Biochemist: The target is a bacterial DUF4286 domain-containing protein: MILYNVTVSIDASIEENWLNWMRQKHINDVLNTGCFKEARLSRVNGEEEGGVTYAITYFAPTVDLYEEYQKEHAIVLQQEHTELFGGKFAAFRTILNVIEEFKR

The starting binder is a nanobody: QWQLVESGGGLVQAGGSLRLSCTASGFDFSEYYFGWYRQTAGNEREWVALINSFSKTAYADSVKGRFTISRDNAKNTVYLQMNSLKPEDTAVYYCTADNNQIGKPQRIYWGQGTPVTVSS

A model of the two together, with the target as the first chain:
């Protein structure tokens, strides 16, 4: 399991528009590539200077599917985001290999 | 110190062709995404084309089939081949570099622009 996590700091002035677009279109477009089985949208608490921060975590079953996403799909989907919100966001991307899950 | 320097702009008749070049320095060129935007007077910049580090390309609908973006990693240069030019393609064309690397903040860099005029 690979977690592709995108942390996005956005200008507060665009938050409502950005959330609506993410929830109604963009995250589903990413899932419809077939590369991820699940996505999680989270607000990052405690970061209030200059904007608001969200994390979108995409769950890829395999590294090959994650690499397919980056090679074949990411360019168009990221460009759509930049076209709408360019200059009003900053993104930080990480790849996590799930080692172990713990439950109670 | 990074630089993005566009060249190849000019005046061309409708139906003609131009090739824009963008030479990049101060970047790890092979790891960067590059693109082209354009801006007409009184309007916001419009995305034209993008090429990723695997040479996969994407185009705005208005230029699909007419424009081709490419990269030469040995020369640190990105090209935009513009064919079948129309008067509505008249704009200042900007090269961009995008540091879309894992574990680093994303940052987009802009060139100074090269003007293109397409006469009818």
């Amino acid at each position: 399991m690979i977690l592709y996590n995108v942390t996005v700091s956005i200008d507060a002035s665009i938050e409502e528009n950005w959330l609506n677009w993410m929830r109604q279109k963009h995250i589903n477009d990413v899932l419809n590539t077939g590369c991820f089985k699940e996505a999680r949208l989270s607000r990052v608490n405690g970061e209030e200077e200059g904007g608001v921060t969200y994390a979108i975590t995409y769950f890829a079953p395999t590294v090959d599917l994650y690499e397919e996403y980056q090679k074949e799909h990411a360019i168009v989907l990221q460009q759509e985001h930049t076209e709408l919100f360019g200059g009003k966001f900053a993104a930080f991307r990480t790849i996590l290999n799930v080692i172990e899950e713990f439950k109670r | 110190q990074w630089q993005l320097v566009e060249s190849g702009g000019g005046l061309v008749q409708a139906g003609g062709s131009l090739r824009l070049s963008c030479t990049a320095s101060g970047f790890d060129f092979s790891e960067y995404y590059f693109g082209w935007y354009r801006q007409t007077a009184g309007n916001e910049r419009e995305w034209v084309a993008l090429i990723n580090s695997f040479s996969k390309t994407a185009y705005a609908d208005s230029v699909k089939g007419r424009f081709t973006i490419s990269r030469d990693n040995a020369k640190n240069t990105v090209y935009l081949q513009m064919n079948s030019l129309k008067p509505e393609d008249t704009a200042v064309y900007y090269c961009t570099a995008d540091n879309n690397q894992i574990g680093k903040p994303q940052r987009i860099y802009w060139g100074q622009g090269t003007p293109v005029t397409v006469s009818s």

Where do they meet?

Structural biologist: At a helical stretch of the target and a neighbouring strand. Numbering runs sequentially along each chain, not by an antibody scheme. The binder's CDR2 loop gathers around target I75 in the helical part, while CDR3 makes backbone hydrogen bonds with target A91 and R93 on the strand. All structures and changes in binding here are computed, not measured.

Biochemist: Does the first trial, N52->S, show enhanced predicted affinity over the starting binder?

Structural biologist: Yes, enhanced, so it becomes the current lead. Serine keeps this CDR2 position against target I75, while binder Y33 gains contact with I75 and binder F54 with target Q70. The smaller side chain may let its neighbours settle closer.

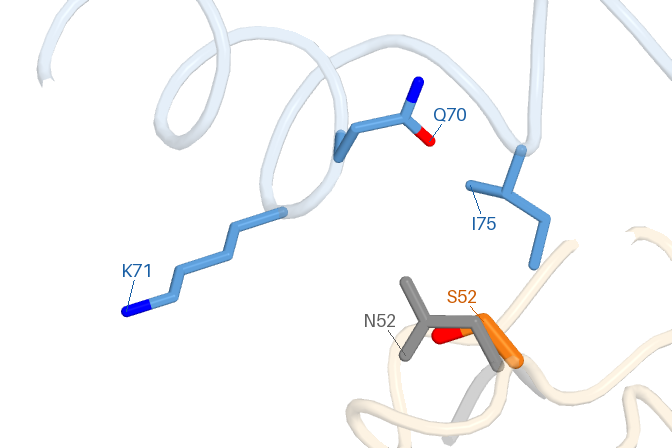
N52->S near target Q70, K71 and I75, with the old side chain gray, the new one orange and target residues blue. Here and below, any dashes link polar atoms that lie close in one sampled model; the description keeps to bonds found in a majority of the models.

Biochemist: How would you categorise K56->V/G103->E: affinity-enhancing, reducing or neutral?

Structural biologist: Strongly reducing, by prediction. Binder K56 had a salt bridge to target E72, and binder G103 a backbone bond to target R93. Valine cannot form that bridge, but the variant has no reliable pose, and either mutation could be responsible.

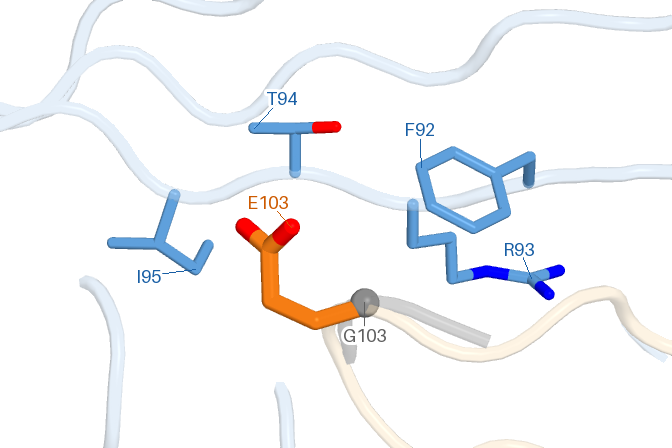
G103->E beside target F92, R93, T94 and I95.

Biochemist: In which direction does I108->R push binding?

Structural biologist: Upward in the model, and it is carried forward. This CDR3 position grazed target T82 and now also grazes Q79. Binder framework residue Y37 gains hydrogen bonds to target Q79 and E83, while binder N100 loses its bond to target R93. Arginine may suit these polar surroundings better.

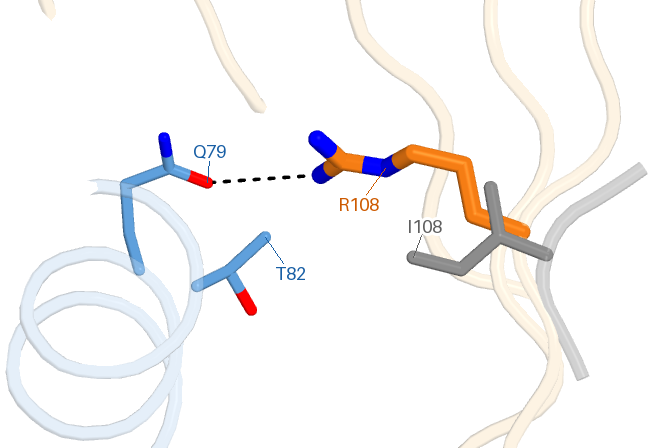
I108->R with target Q79 and T82.

Biochemist: Would the nanobody bind better or worse after I102->M/G103->D?

Structural biologist: Far worse, the prediction says. Methionine keeps contact with target R93 and I95, trading T94 for Y4. Aspartate retains the backbone bond and adds a hydrogen bond to target T94, and binder N100 regains its bond to target R93. These contacts don't explain the drop.

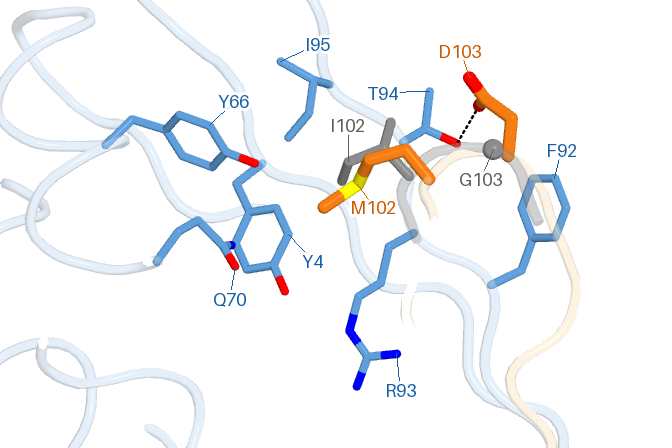
I102->M/G103->D among target Y4, R93, T94 and I95.

Biochemist: Pick the word for binding with Q106->E: stronger or weaker?

Structural biologist: Weaker, as computed. This CDR3 residue keeps its backbone bond to target A91, and its hydrogen bond to target R93 becomes a salt bridge. However, it loses target F89, and binder Y37 loses its bond to target E83. Perhaps the charge pair doesn't repay stripping water from glutamate.

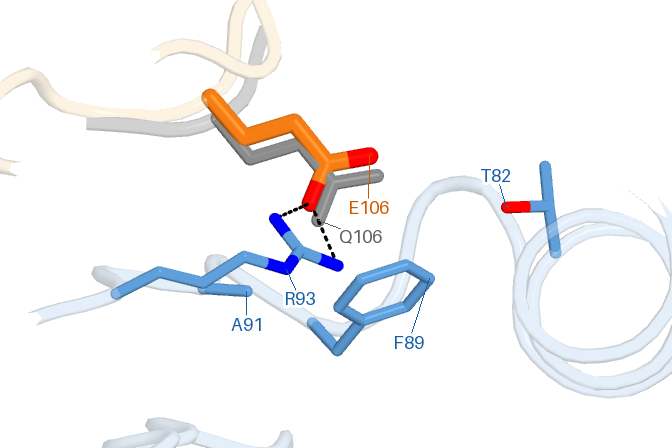
Q106->E with target T82, F89, A91 and R93.

Biochemist: Does F54->Y improve affinity over the current lead?

Structural biologist: No, predicted affinity is comparable, and phenylalanine stays. Either ring in CDR2 rests against target Q70 and K71, so the hydroxyl seems to add little.

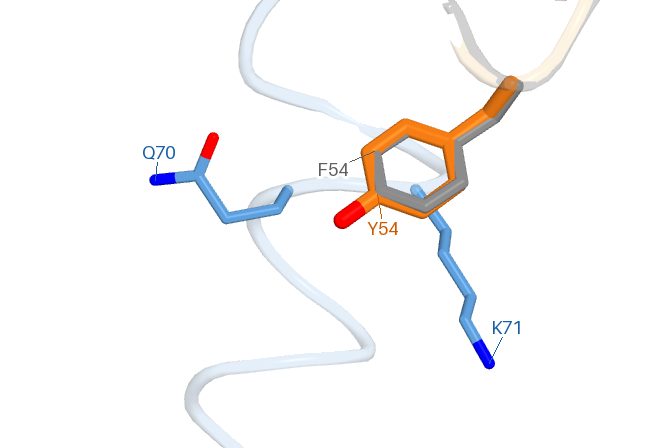
F54->Y beside target Q70 and K71.

Biochemist: Is S52->M/F54->H enhancing, reducing or neutral?

Structural biologist: Sharply reducing, in the model. Serine lay against target I75, and phenylalanine against target Q70 and K71. Methionine may crowd the helix, and histidine offers a smaller, more polar ring, but without a dependable pose these remain guesses.

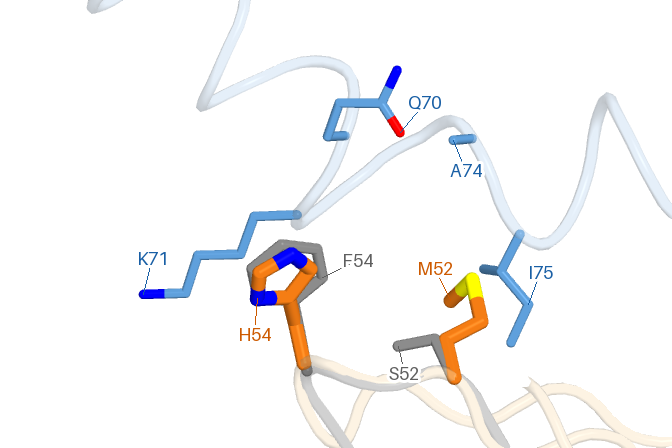
S52->M/F54->H laid onto the earlier design's pose, with target Q70, K71, A74 and I75.

Biochemist: Which way does A58->G/G103->Q move binding?

Structural biologist: Steeply downward, by prediction. Binder A58 in CDR2 only brushed target I75 and V76, while binder G103 paired with target R93. The variant cannot be placed with confidence, and the two effects cannot be separated.

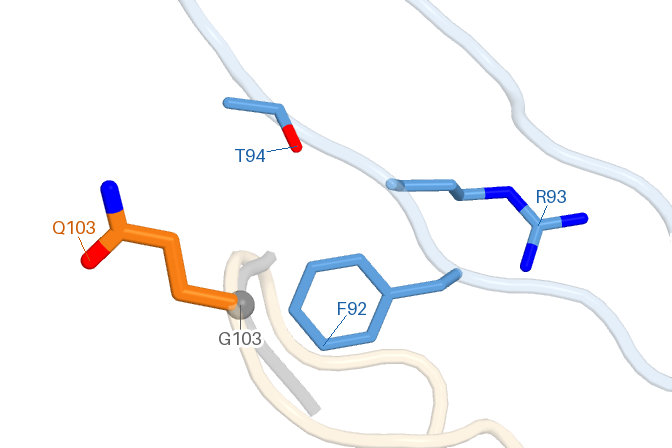
G103->Q near target F92, R93 and T94.

Biochemist: Should binding be better or worse with I102->M/P105->G?

Structural biologist: Much worse is the expectation. In CDR3, isoleucine lay across target R93, T94 and I95, and proline against target F92. No trustworthy pose emerges. Glycine may loosen the loop, though methionine could also contribute.

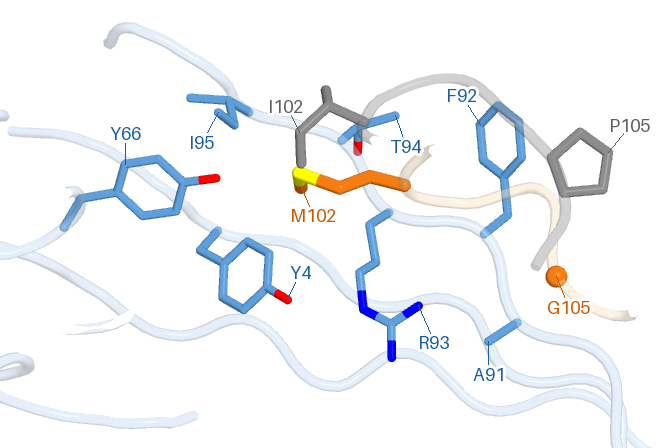
I102->M/P105->G superimposed on the earlier design's pose, with target F92, R93, T94 and I95.

Biochemist: Stronger or weaker for K56->Q/I102->S?

Structural biologist: Far weaker, as modelled. The pair removes the charge facing target E72 and most of the hydrophobic side chain lying on the target strand. Either loss might matter; the new contacts are too uncertain to describe.

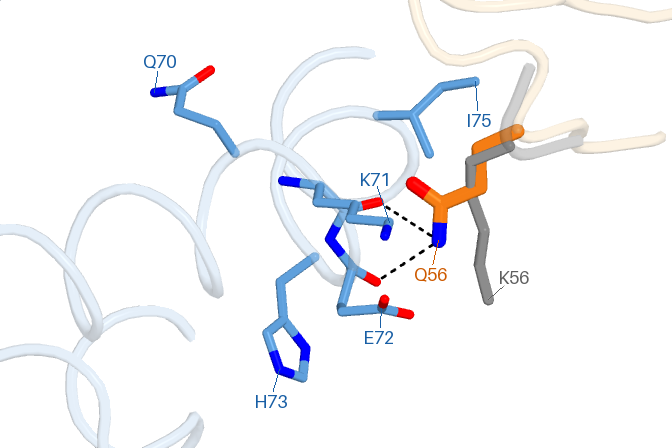
K56->Q with target K71, E72, H73 and I75.

Biochemist: Does S52->I/G103->I show enhanced affinity?

Structural biologist: No, predicted affinity is greatly diminished. Small residues facing target I75 and R93 both become bulky and branched. Crowding is plausible at either place, but there is no convincing pose to confirm it.

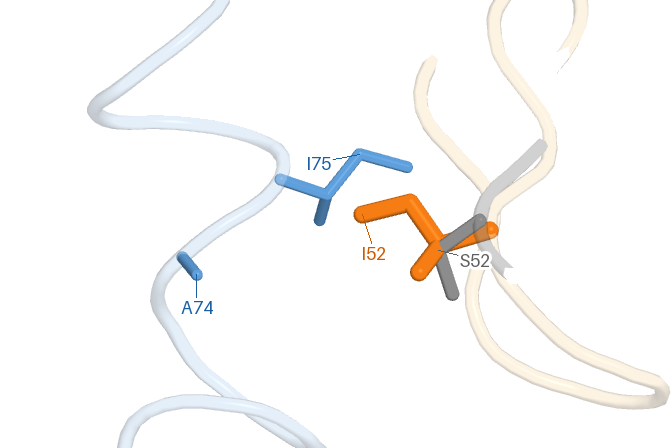
S52->I laid onto the earlier design's pose, near target A74 and I75.

Biochemist: Where does Y33->F fall: enhancing, reducing or neutral?

Structural biologist: Affinity-reducing, by computation. Both rings at this CDR1 position contact target I75. The tyrosine hydroxyl apparently helps, though the contacts don't show how.

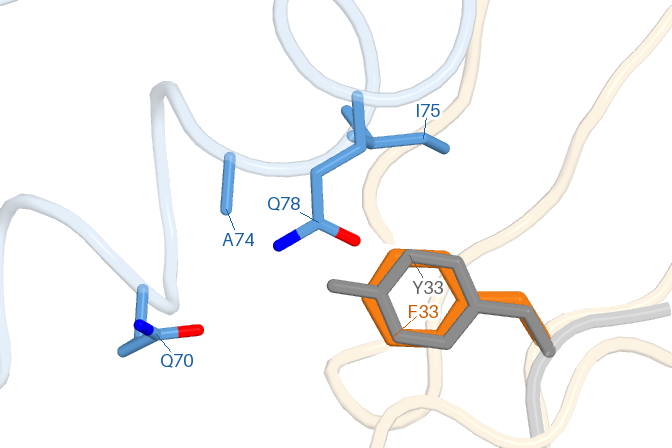
Y33->F among target Q70, A74, I75 and Q78.

Biochemist: In which direction does I102->E/Q106->H take binding?

Structural biologist: A long way down, in the prediction. Isoleucine covered part of the target strand, and glutamine touched target F89 and bonded to A91 and R93. The variant's placement is unresolved. A charge replacing hydrophobic packing may be costly, as may losing glutamine's fit.

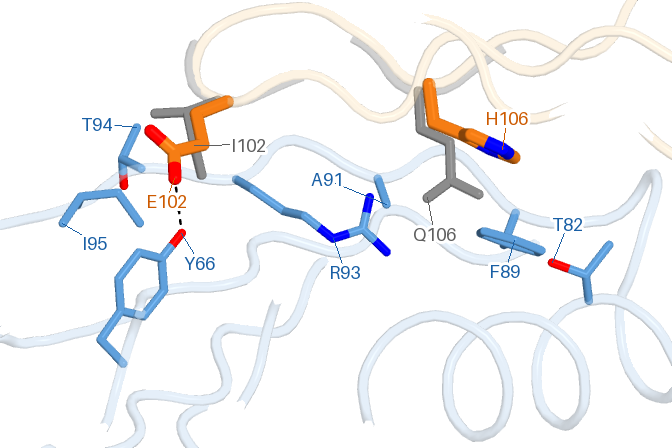
I102->E/Q106->H with target F89, A91, R93, T94 and I95.

Biochemist: Would K56->D bind better or worse?

Structural biologist: Far worse, according to the model. Lysine paired with target E72 and leaned on I75. No reliable pose remains, but short, negative aspartate would presumably give up both contacts and could repel E72. This single mutation shows that the position matters by itself.

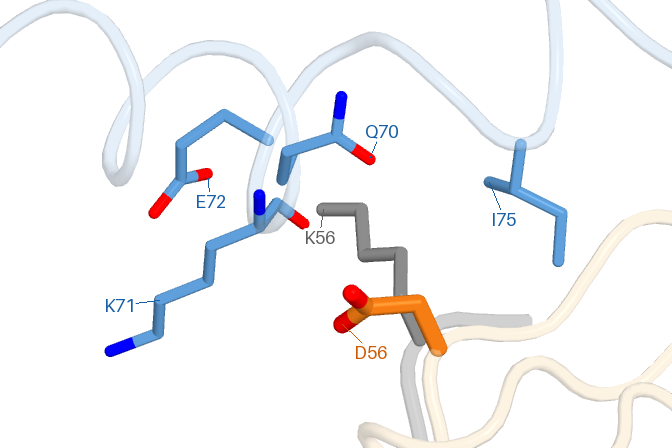
K56->D near target Q70, K71, E72 and I75.

Biochemist: Which word fits T57->Y, stronger or weaker?

Structural biologist: Weaker, by a large predicted margin. Either residue at this CDR2 position merely skims target I75. Binder Y37 loses its bond to target E83, but that hardly explains the size of the fall.

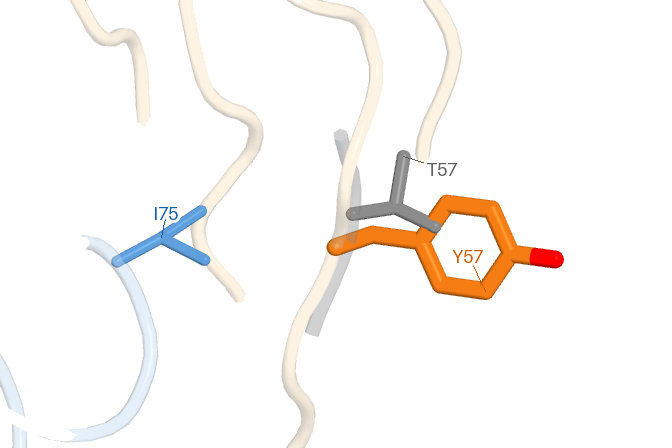
T57->Y beside target I75.

Biochemist: Does L50->Y raise affinity above the current lead's?

Structural biologist: No, computed affinity is much diminished. Like leucine, tyrosine at this CDR2 position contacts target I75 and Q79, yet the bond from binder Y37 to target E83 disappears. The larger ring may shift how the helix sits.

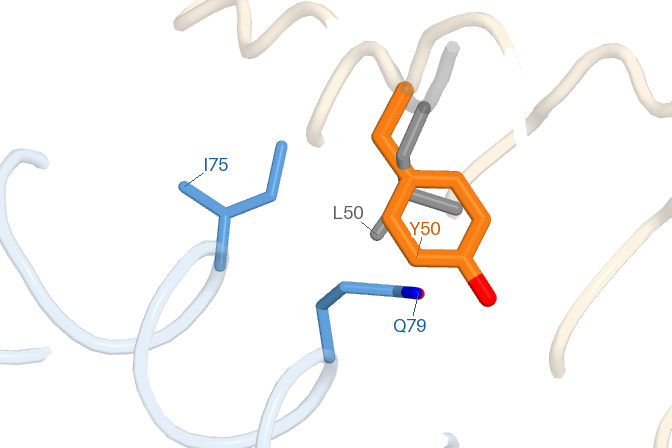
L50->Y with target I75 and Q79.

Biochemist: Categorise G103->N: enhancing, reducing or neutral?

Structural biologist: Affinity-neutral in the prediction, so glycine stays. Asparagine preserves the backbone bond to target R93. Glycine therefore isn't essential, and the earlier paired mutations here cannot be explained simply by its loss.

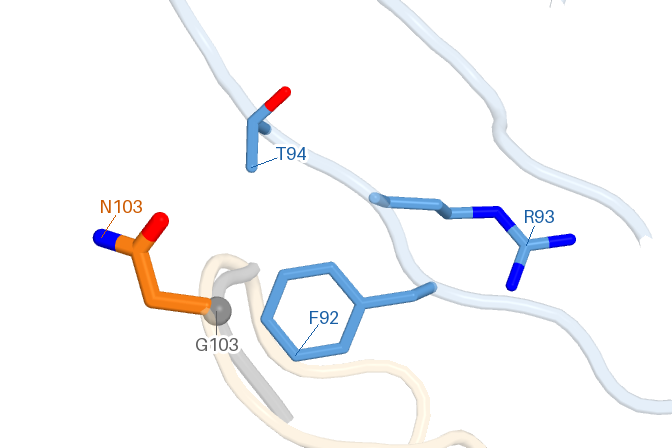
G103->N beside target F92, R93 and T94.

Biochemist: Which way does A58->I/K104->R push binding?

Structural biologist: Upward, as predicted, and both are kept. Where alanine only brushed target I75 and V76, isoleucine packs against them and reaches Q79. In CDR3, lysine lightly touched target A91, F92 and R93; arginine grazes just A91 and F92. The added packing looks the likelier cause, but neither mutation is tested alone.

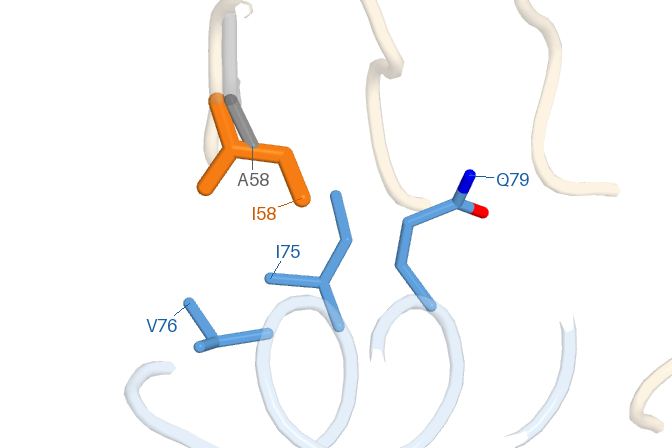
A58->I with target I75, V76 and Q79.

Biochemist: Which design is best overall?

Structural biologist: The one carrying N52->S/A58->I/K104->R/I108->R. It is predicted to bind far better than the start, with moderate confidence in its modelled interface: QWQLVESGGGLVQAGGSLRLSCTASGFDFSEYYFGWYRQTAGNEREWVALISSFSKTIYADSVKGRFTISRDNAKNTVYLQMNSLKPEDTAVYYCTADNNQIGRPQRRYWGQGTPVTVSS

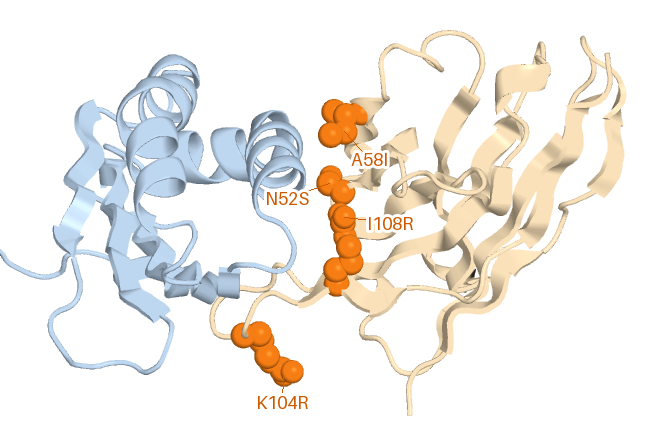
The final complex, with the target pale blue, the binder pale orange and side chains that differ from the start as orange spheres.

Biochemist: What does this target want from a binder?

Structural biologist: The predictions favor a close fit around target I75, from binder Y33 with its hydroxyl, leucine at 50, a small serine at 52 and probably isoleucine at 58. Either phenylalanine or tyrosine serves at 54. Polar contacts border that patch: positive binder K56 pairs with target E72, binder Y37 bonds to target Q79 and E83, and binder R108 bonds to Q79 in the final model.

Along the strand, they favor keeping CDR3's backbone bonds to target A91 and R93, with glycine or asparagine at binder 103 and neutral glutamine at 106. Binder I102 and P105 supply hydrophobic packing, although they change only in paired trials. The predictions argue against aspartate at 56, glutamate at 106 and bulky tyrosine at 50 or 57, and against assuming that an extra hydrogen bond or salt bridge will improve a design.